# Minibinder mutations against a Bacteroidota beta-phosphoglucomutase

The binder covered a surface of Bacteroidota beta-phosphoglucomutase formed by strands, loops and helices near the enzyme's two termini, where acidic side chains lay beside hydrophobic ones. All structures and changes in binding described here came from computation, not experiment.

Target sequence: MKAFLFDLNGTMIHDMDYHTRAWQRLFNEELGGQFTYEEVKPQMYGKNQEVLVRMFGPERFSPAEMDQLSRRKEERYQAEYRPHLQLLPGLLAFLRAAKAQGIPVAIGSAAIPFNIDFVLDGLDIRQYVQAVVSADDVTESKPHPETFLKAAAALGVQPQDCVVFEDVPKGAEAARNAGMSCVVLTTTHQVAEFDYLDNVLHFAADFRDPFFRQLL

Starting binder, 68 residues: MDEKELTEELYEELKSGEFPDVKSVFRALRFVNKMESAFAAEFGSEDSEYKEQFRRMRILLLRKMRAL

Folding the sequences together gives this model.
């Protein structure tokens, strides 16, 4: 039985600029920074606390202060992104087609439930998703296969019957390590960055690509 | 038959096979991935020889798909 496993950020939605702006505004408006967008953008990796430590040093904030700042950052992100929240072009039609054919769908994401719920409820697409595996559900991060293996198990399908949708090399590698084929959305990375992988079926800019009808 | 002989025979079967559409290629990829899992269970996940043969099988199938 075929199944579809989606990463969220950069795959279902294109929201990375809003994360960068949420941090930039927090840094400059609340923390006395004078950072440009281009100075913040390269720092958008790792945990929220690690971002704060890289930008302000390891002694500026207590752990409790970093938790409060991280929460405010995510609230800023959601407030700013909410009026712009949308799926990548063609994805809604693809989800509807998968549902019509009885193809089960899961999300396997490094995002926390707070942000996953924001997307699913904000877009009213929860009816198209049968399982969610979040950062809270796994002990190993991509490229470890745990996220996608747990997503397949939650759908009651075998790994070889899954197609993963991803936008980053470590995510596509997690799919390979899970024994799964992958389709890559070219939203954040270049095709050449995936050359070391043997499980990528296709590269697409969005879900309007004719390849997606051939998967159904 | 050893793991090398088994994987070489499978590779040759795929090479000579006909794959008229994306769905037929995907069915073959599902089979290849299932067989690699079975080899990992039988021969251990540390053996790189069969892993390279399954990698070659996937690349072969992807090339056939892109030629459609």
């Amino acid at each position: 039985m075929k199944a579809f496993l989606f990463d969220l950020n950069g795959t279902m939605i294109h929201d990375m600029d809003y994360h960068t702006r949420a941090w930039q505004r927090l840094f400059n408006e609340e923390l006395g920074g004078q950072f440009t967008y281009e100075e913040v953008k390269p720092q958008m990796y790792g945990k929220n606390q690690e971002v704060l430590v890289r930008m302000f040093g390891p002694e500026r904030f207590s752990p409790a202060e970093m938790d409060q700042l991280s929460r405010r950052k995510e609230e800023r992100y959601q407030a700013e992104y909410r009026p712009h929240l949308q799926l990548l072009p063609g994805l809604l039609a693809f989800l509807r087609a998968a549902k019509a054919q009885g193809i089960p769908v899961a999300i396997g994401s490094a995002a926390i439930p707070f942000n996953i719920d924001f997307v699913l409820d904000g877009l009213d697409i929860r009816q198209y998703v049968q399982a969610v595996v979040s950062a809270d559900d796994v002990t190993e991060s991509k490229p470890h296969p745990e996220t996608f293996l747990k997503a397949a198990a939650a759908l009651g399908v075998q790994p070889q019957d899954c197609v993963v949708f991803e936008d980053v090399p470590k995510g596509a590698e997690a799919a390979r390590n899970a024994g799964m084929s992958c389709v890559v959305l070219t939203t954040t990375h270049q095709v050449a960055e995936f050359d070391y992988l043997d499980n990528v079926l296709h590269f697409a800019a969005d879900f309007r690509d004719p390849f997606f009808r051939q998967l159904l | 038959m050893d793991e090398k002989e088994l994987t070489e025979e499978l590779y040759e079967e795929l090479k000579s096979g006909e794959f008229p559409d994306v769905k037929s290629v995907f069915r073959a990829l599902r089979f290849v991935n299932k067989m690699e899992s079975a080899f990992a269970a039988e021969f251990g996940s540390e053996d790189s020889e069969y892993k390279e043969q399954f990698r070659r099988m996937r690349i072969l199938l992807l090339r056939k798909m892109r030629a459609l």

The binder faced the target with its second helix (including positions 22 to 34) and its third (including 55 to 66). Each mutant was built on and compared with the parent sequence, the best design up to that point.

## Arg30Gln and Ser37Ala

The binder with Arg30Gln and Ser37Ala was predicted to underperform the parent sequence by far. Gln30 replaced a salt bridge to target Asp161 with a hydrogen bond, and binder positions 30 and 33 both stopped packing against target Gln160. Position 37 made no steady contact as either residue. The mutations' separate effects were unresolved.

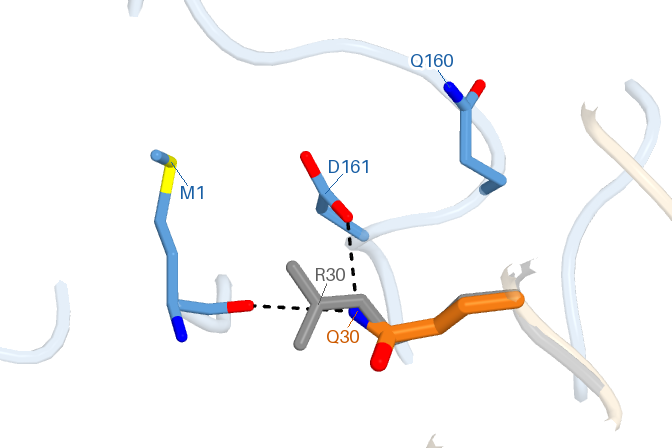
Arg30Gln near target Met1, Gln160 and Asp161, with the old side chain gray, the new one orange and target residues blue. Here and below, any dashes link polar atoms that lie close in one sampled model; the description keeps to bonds found in a majority of the models.

## Arg55Lys and Arg58Asn

Binding-wise, the Arg55Lys/Arg58Asn variant was severely impaired in the prediction. Both arginines had rested against target Asp198 from the third helix, with Arg58 forming a salt bridge that neutral asparagine could not. The mutant had no reliable placement on the target.

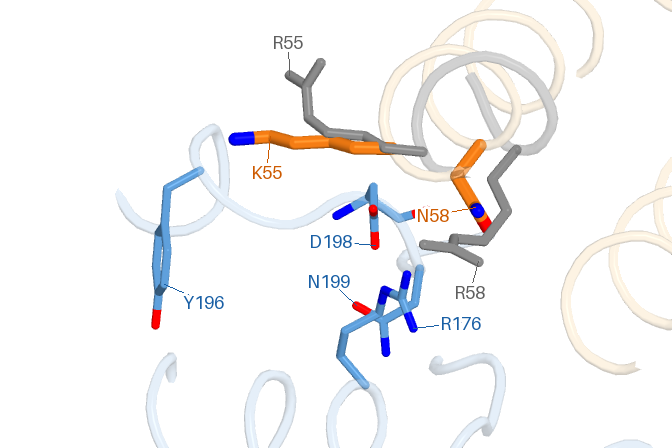
Arg55Lys and Arg58Asn near target Arg176, Tyr196, Asp198 and Asn199.

## Arg30Asn

Arg30Asn rendered the modelled binder far less potent at binding the target. No trustworthy complex emerged. Asparagine may have been too short to reach target Gln160 and Asp161 as arginine had.

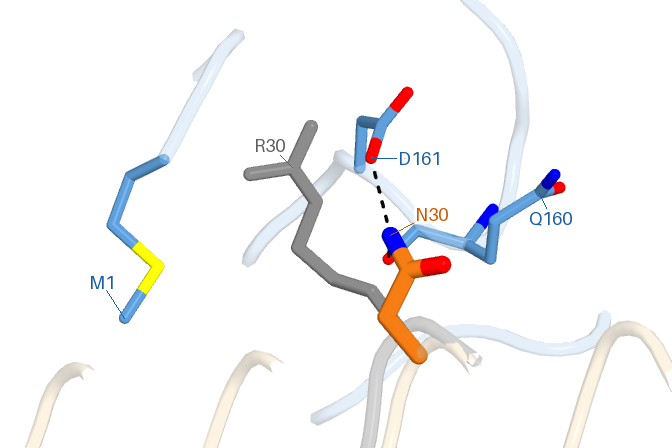
Arg30Asn near target Met1, Gln160 and Asp161.

## Arg58Lys

Model output for Arg58Lys: greatly impaired binding to the target. The binding pose became uncertain although the positive charge remained. This suggested that the salt bridge to target Asp198 depended on arginine's reach or its forked guanidinium group, despite the like charge of target Arg176 nearby.

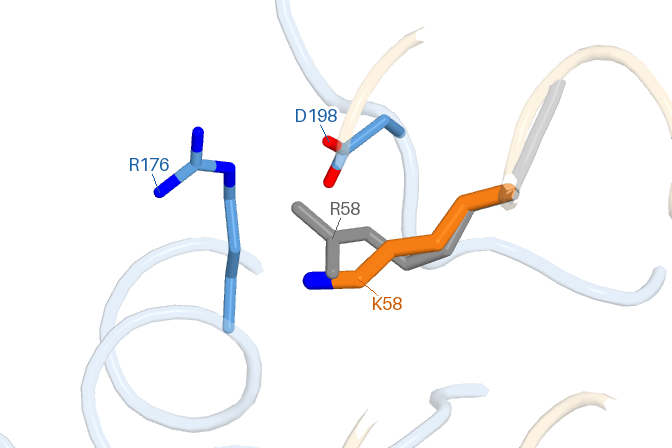
Arg58Lys, overlaid on the parent pose, near target Arg176 and Asp198.

## Arg30Lys and Arg58His

With Arg30Lys and Arg58His, affinity for the target was expected to decrease sharply. The pair altered both salt-bridging arginines, the partners of target Asp161 and Asp198, and left no dependable pose. Losing Arg58 could have been enough, so lysine at 30 could not be judged.

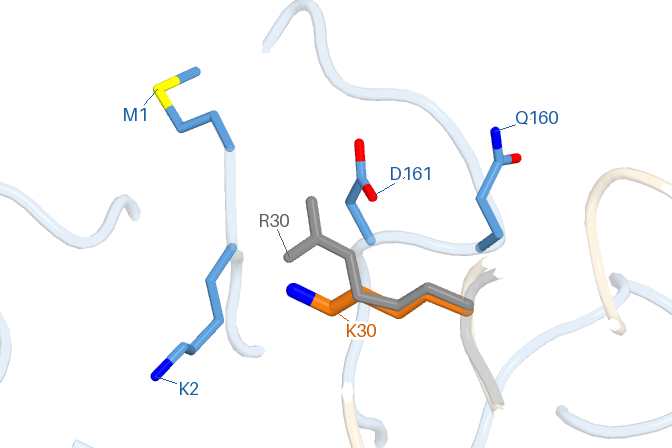
Arg30Lys, overlaid on the parent pose, near target Met1, Lys2, Gln160 and Asp161.

## Ile59Thr and Leu62Tyr

The binder with Ile59Thr and Leu62Tyr fell far short of the parent sequence in predicted binding. Thr59 packed against target Asp198, which isoleucine had only grazed, and Tyr62 extended beyond target Leu201 to Ser181 and Asn199. The binder shifted, possibly to accommodate the ring. It gained contacts elsewhere but lost the Arg30 salt bridge, Phe26's packing against target Val163 and Lys34's against target Gln160.

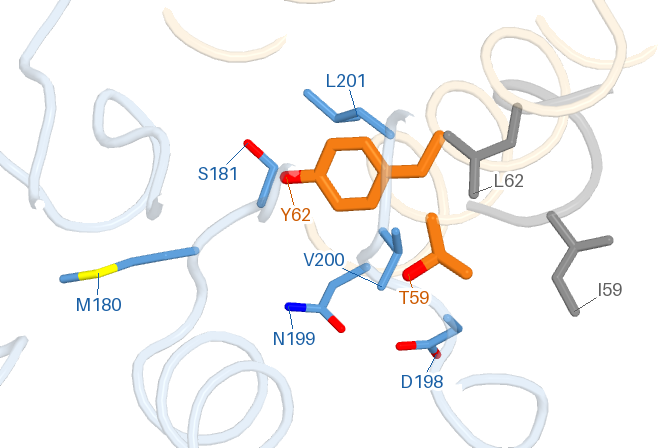
Ile59Thr and Leu62Tyr near target Ser181, Asp198, Asn199 and Leu201.

## Leu29Tyr and Leu62Arg

For the Leu29Tyr/Leu62Arg variant, computed binding was badly impaired. Leu29 had brushed target Ser181 and Leu201, while Leu62 had packed against Leu201. Added bulk or charge beside that hydrophobic residue may explain why the mutant could not be placed reliably.

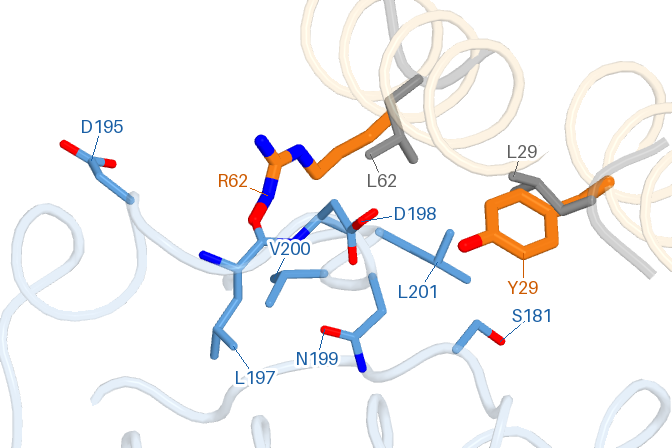
Leu29Tyr and Leu62Arg near target Ser181, Asp198, Asn199 and Leu201.

## Leu29Ile and Arg55His

Leu29Ile and Arg55His rendered the binder more potent at binding the target in the model. His55 kept arginine's packing against target Asp198 and added a hydrogen bond, and binder Ile59 settled against the same aspartate. Ile29, like leucine, only skimmed the target. The hydrogen bond was a plausible cause, though neither mutation was tested alone. Both entered the parent sequence.

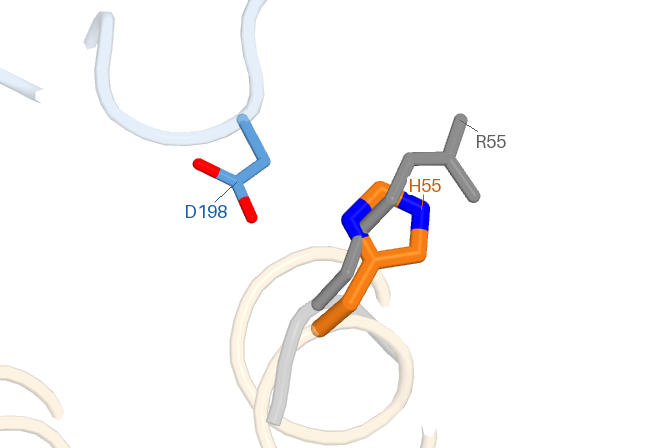
Arg55His beside target Asp198.

## Phe26Val and Asn33Tyr

Model output for Phe26Val with Asn33Tyr: strongly impaired binding. Phe26 had lain against target Lys2, Val163 and Leu201, a span that valine probably could not fill. Tyrosine added bulk where Asn33 had lightly touched target Gln160, Gly179 and Ser181. Either could have caused the loss of a credible pose.

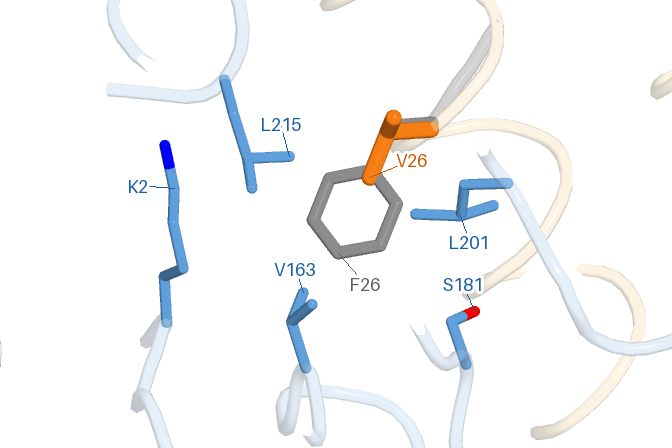
Phe26Val, overlaid on the parent pose, near target Lys2, Val163 and Leu201.

## Phe39Leu and Ile59Lys

With Phe39Leu and Ile59Lys, affinity for the target was expected to increase. Lys59 still packed against target Asp198 and added a hydrogen bond to the backbone of target Leu197. A long, positive side chain plausibly suited this acidic loop. Position 39 had no steady target contact before or after, but an indirect contribution remained possible. Both mutations were carried forward.

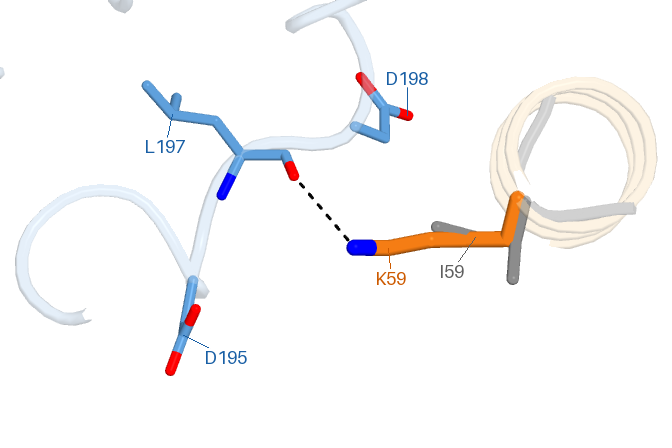
Ile59Lys near target Asp195, Leu197 and Asp198.

## Met65Ile

The binder with Met65Ile was predicted to underperform the parent sequence. Methionine had spanned target Leu201 and Phe211 from the third helix, whereas the shorter, branched isoleucine reached only Leu201. Reach therefore seemed to matter as well as hydrophobicity, and Met65 stayed.

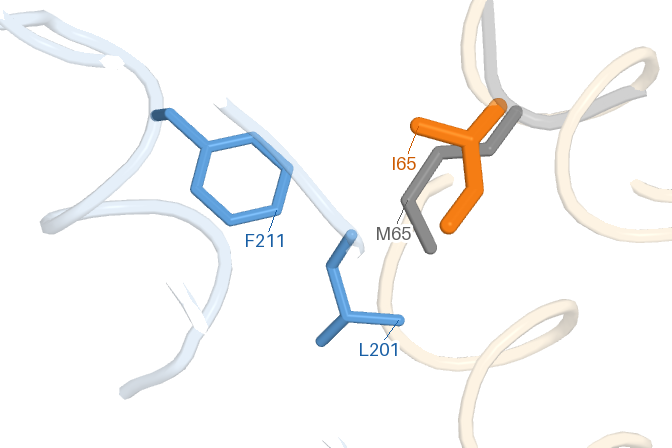
Met65Ile near target Leu201 and Phe211.

## Arg30Gln

Binding-wise, the Arg30Gln variant was predicted to be improved. Glutamine gave up the salt bridge and the packing against target Gln160, but hydrogen-bonded to both Asp161 and the backbone of Met1 on the target. That second bond, absent when Arg30Gln accompanied Ser37Ala, may have made the difference. The parent sequence had also changed since then, so Ser37Ala could not be blamed outright. Gln30 was kept.

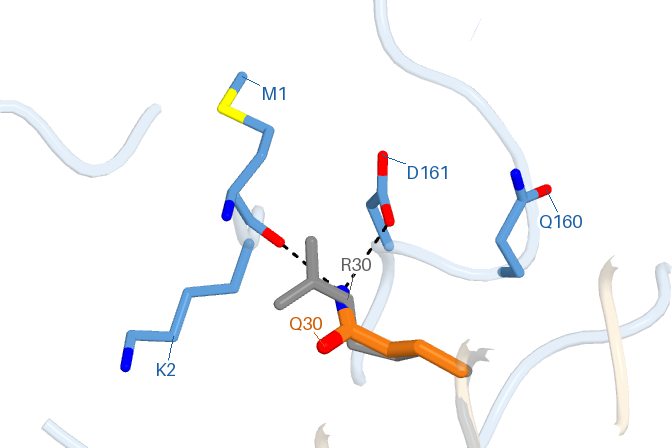
Arg30Gln near target Met1, Lys2, Gln160 and Asp161.

## His55Arg and Arg58Gln

His55Arg and Arg58Gln rendered the modelled binder much less potent. They removed the two side chains that had held target Asp198 by a hydrogen bond and a salt bridge, and no convincing pose remained. Restoring arginine at 55 apparently could not compensate for its absence at 58.

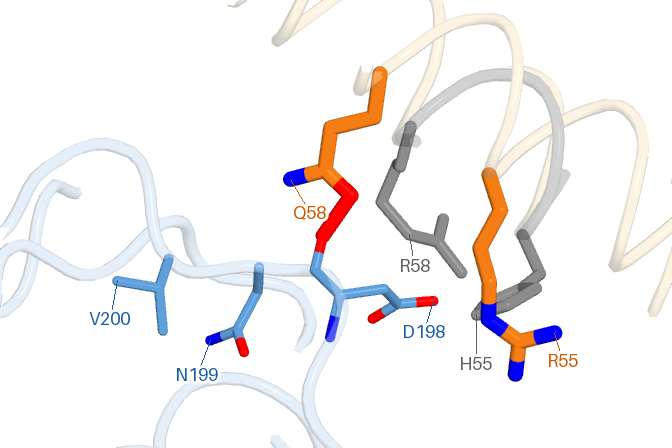
His55Arg and Arg58Gln near target Asp198, Asn199 and Val200.

## Arg66Phe

Model output for Arg66Phe: heavily impaired binding. Arginine had only grazed target Val200 and Phe203. Phenylalanine packed against target Leu201, but binder Met65 lost that contact, while binder Val22 and Asn33 lost theirs with target Leu215 and Gln160. The ring seemed to displace useful packing.

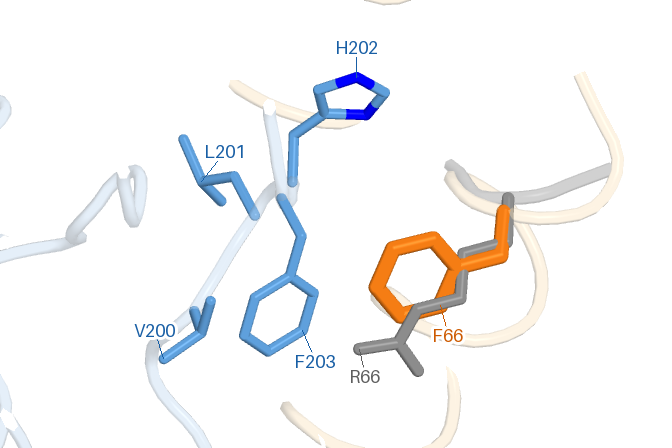
Arg66Phe near target Val200, Leu201, His202 and Phe203.

## Phe26His and Leu62Trp

With Phe26His and Leu62Trp, affinity was expected to decrease steeply. Both original residues had packed against target Leu201, with Phe26 also covering target Val163 and Leu62 touching target Asp198. A more polar ring at 26 or a much larger one at 62 could explain why no pose was reliable.

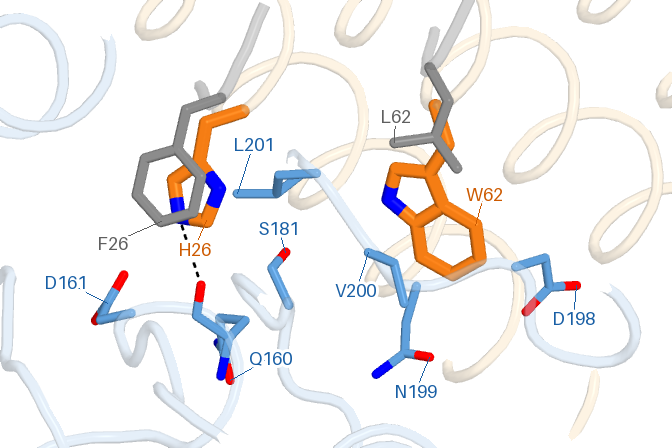
Phe26His and Leu62Trp near target Gln160, Ser181, Asp198 and Leu201.

## The resulting design and the target's preferences

The best design carried Leu29Ile, Arg30Gln, Phe39Leu, Arg55His and Ile59Lys. Its predicted binding far exceeded that of the starting binder, and its interface was modelled with confidence.

Final binder: MDEKELTEELYEELKSGEFPDVKSVFRAIQFVNKMESALAAEFGSEDSEYKEQFHRMRKLLLRKMRAL

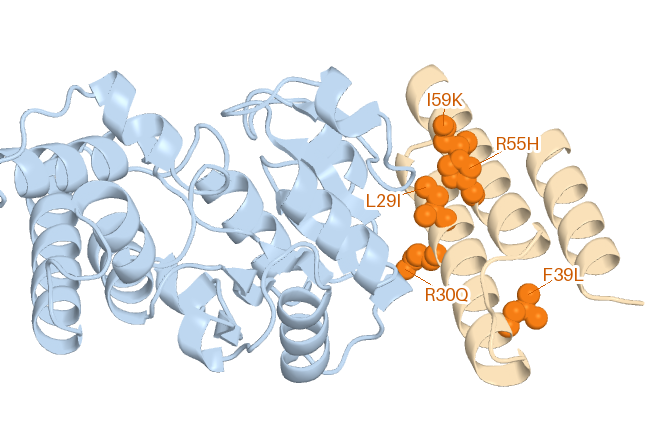
The whole final complex, with the target pale blue, the binder pale orange and side chains differing from the start as orange spheres.

The predictions favored hydrogen-bonding partners for the target's two aspartates. At target Asp198, that meant binder Arg58 flanked by His55 and Lys59, although Lys59's backbone hydrogen bond was not evident in the final complex. Every mutant lacking Arg58 fared far worse, even with lysine there. At target Asp161, glutamine was preferred at binder position 30 when it also reached target Met1, whereas the shorter asparagine fared poorly.

Over target Val163, Leu201 and Phe211, the predictions favored hydrophobic side chains of the original size: aromatic Phe26, compact Leu62 and long, flexible Met65. Binder Val22 and Lys23 held the target's C-terminal end, and Asn33 and Lys34 lay against target Gln160, though none was probed alone. The changes to avoid were shortening position 65, placing phenylalanine at 66 and, on the evidence of double mutants only, shrinking position 26 or adding bulk or charge at 62.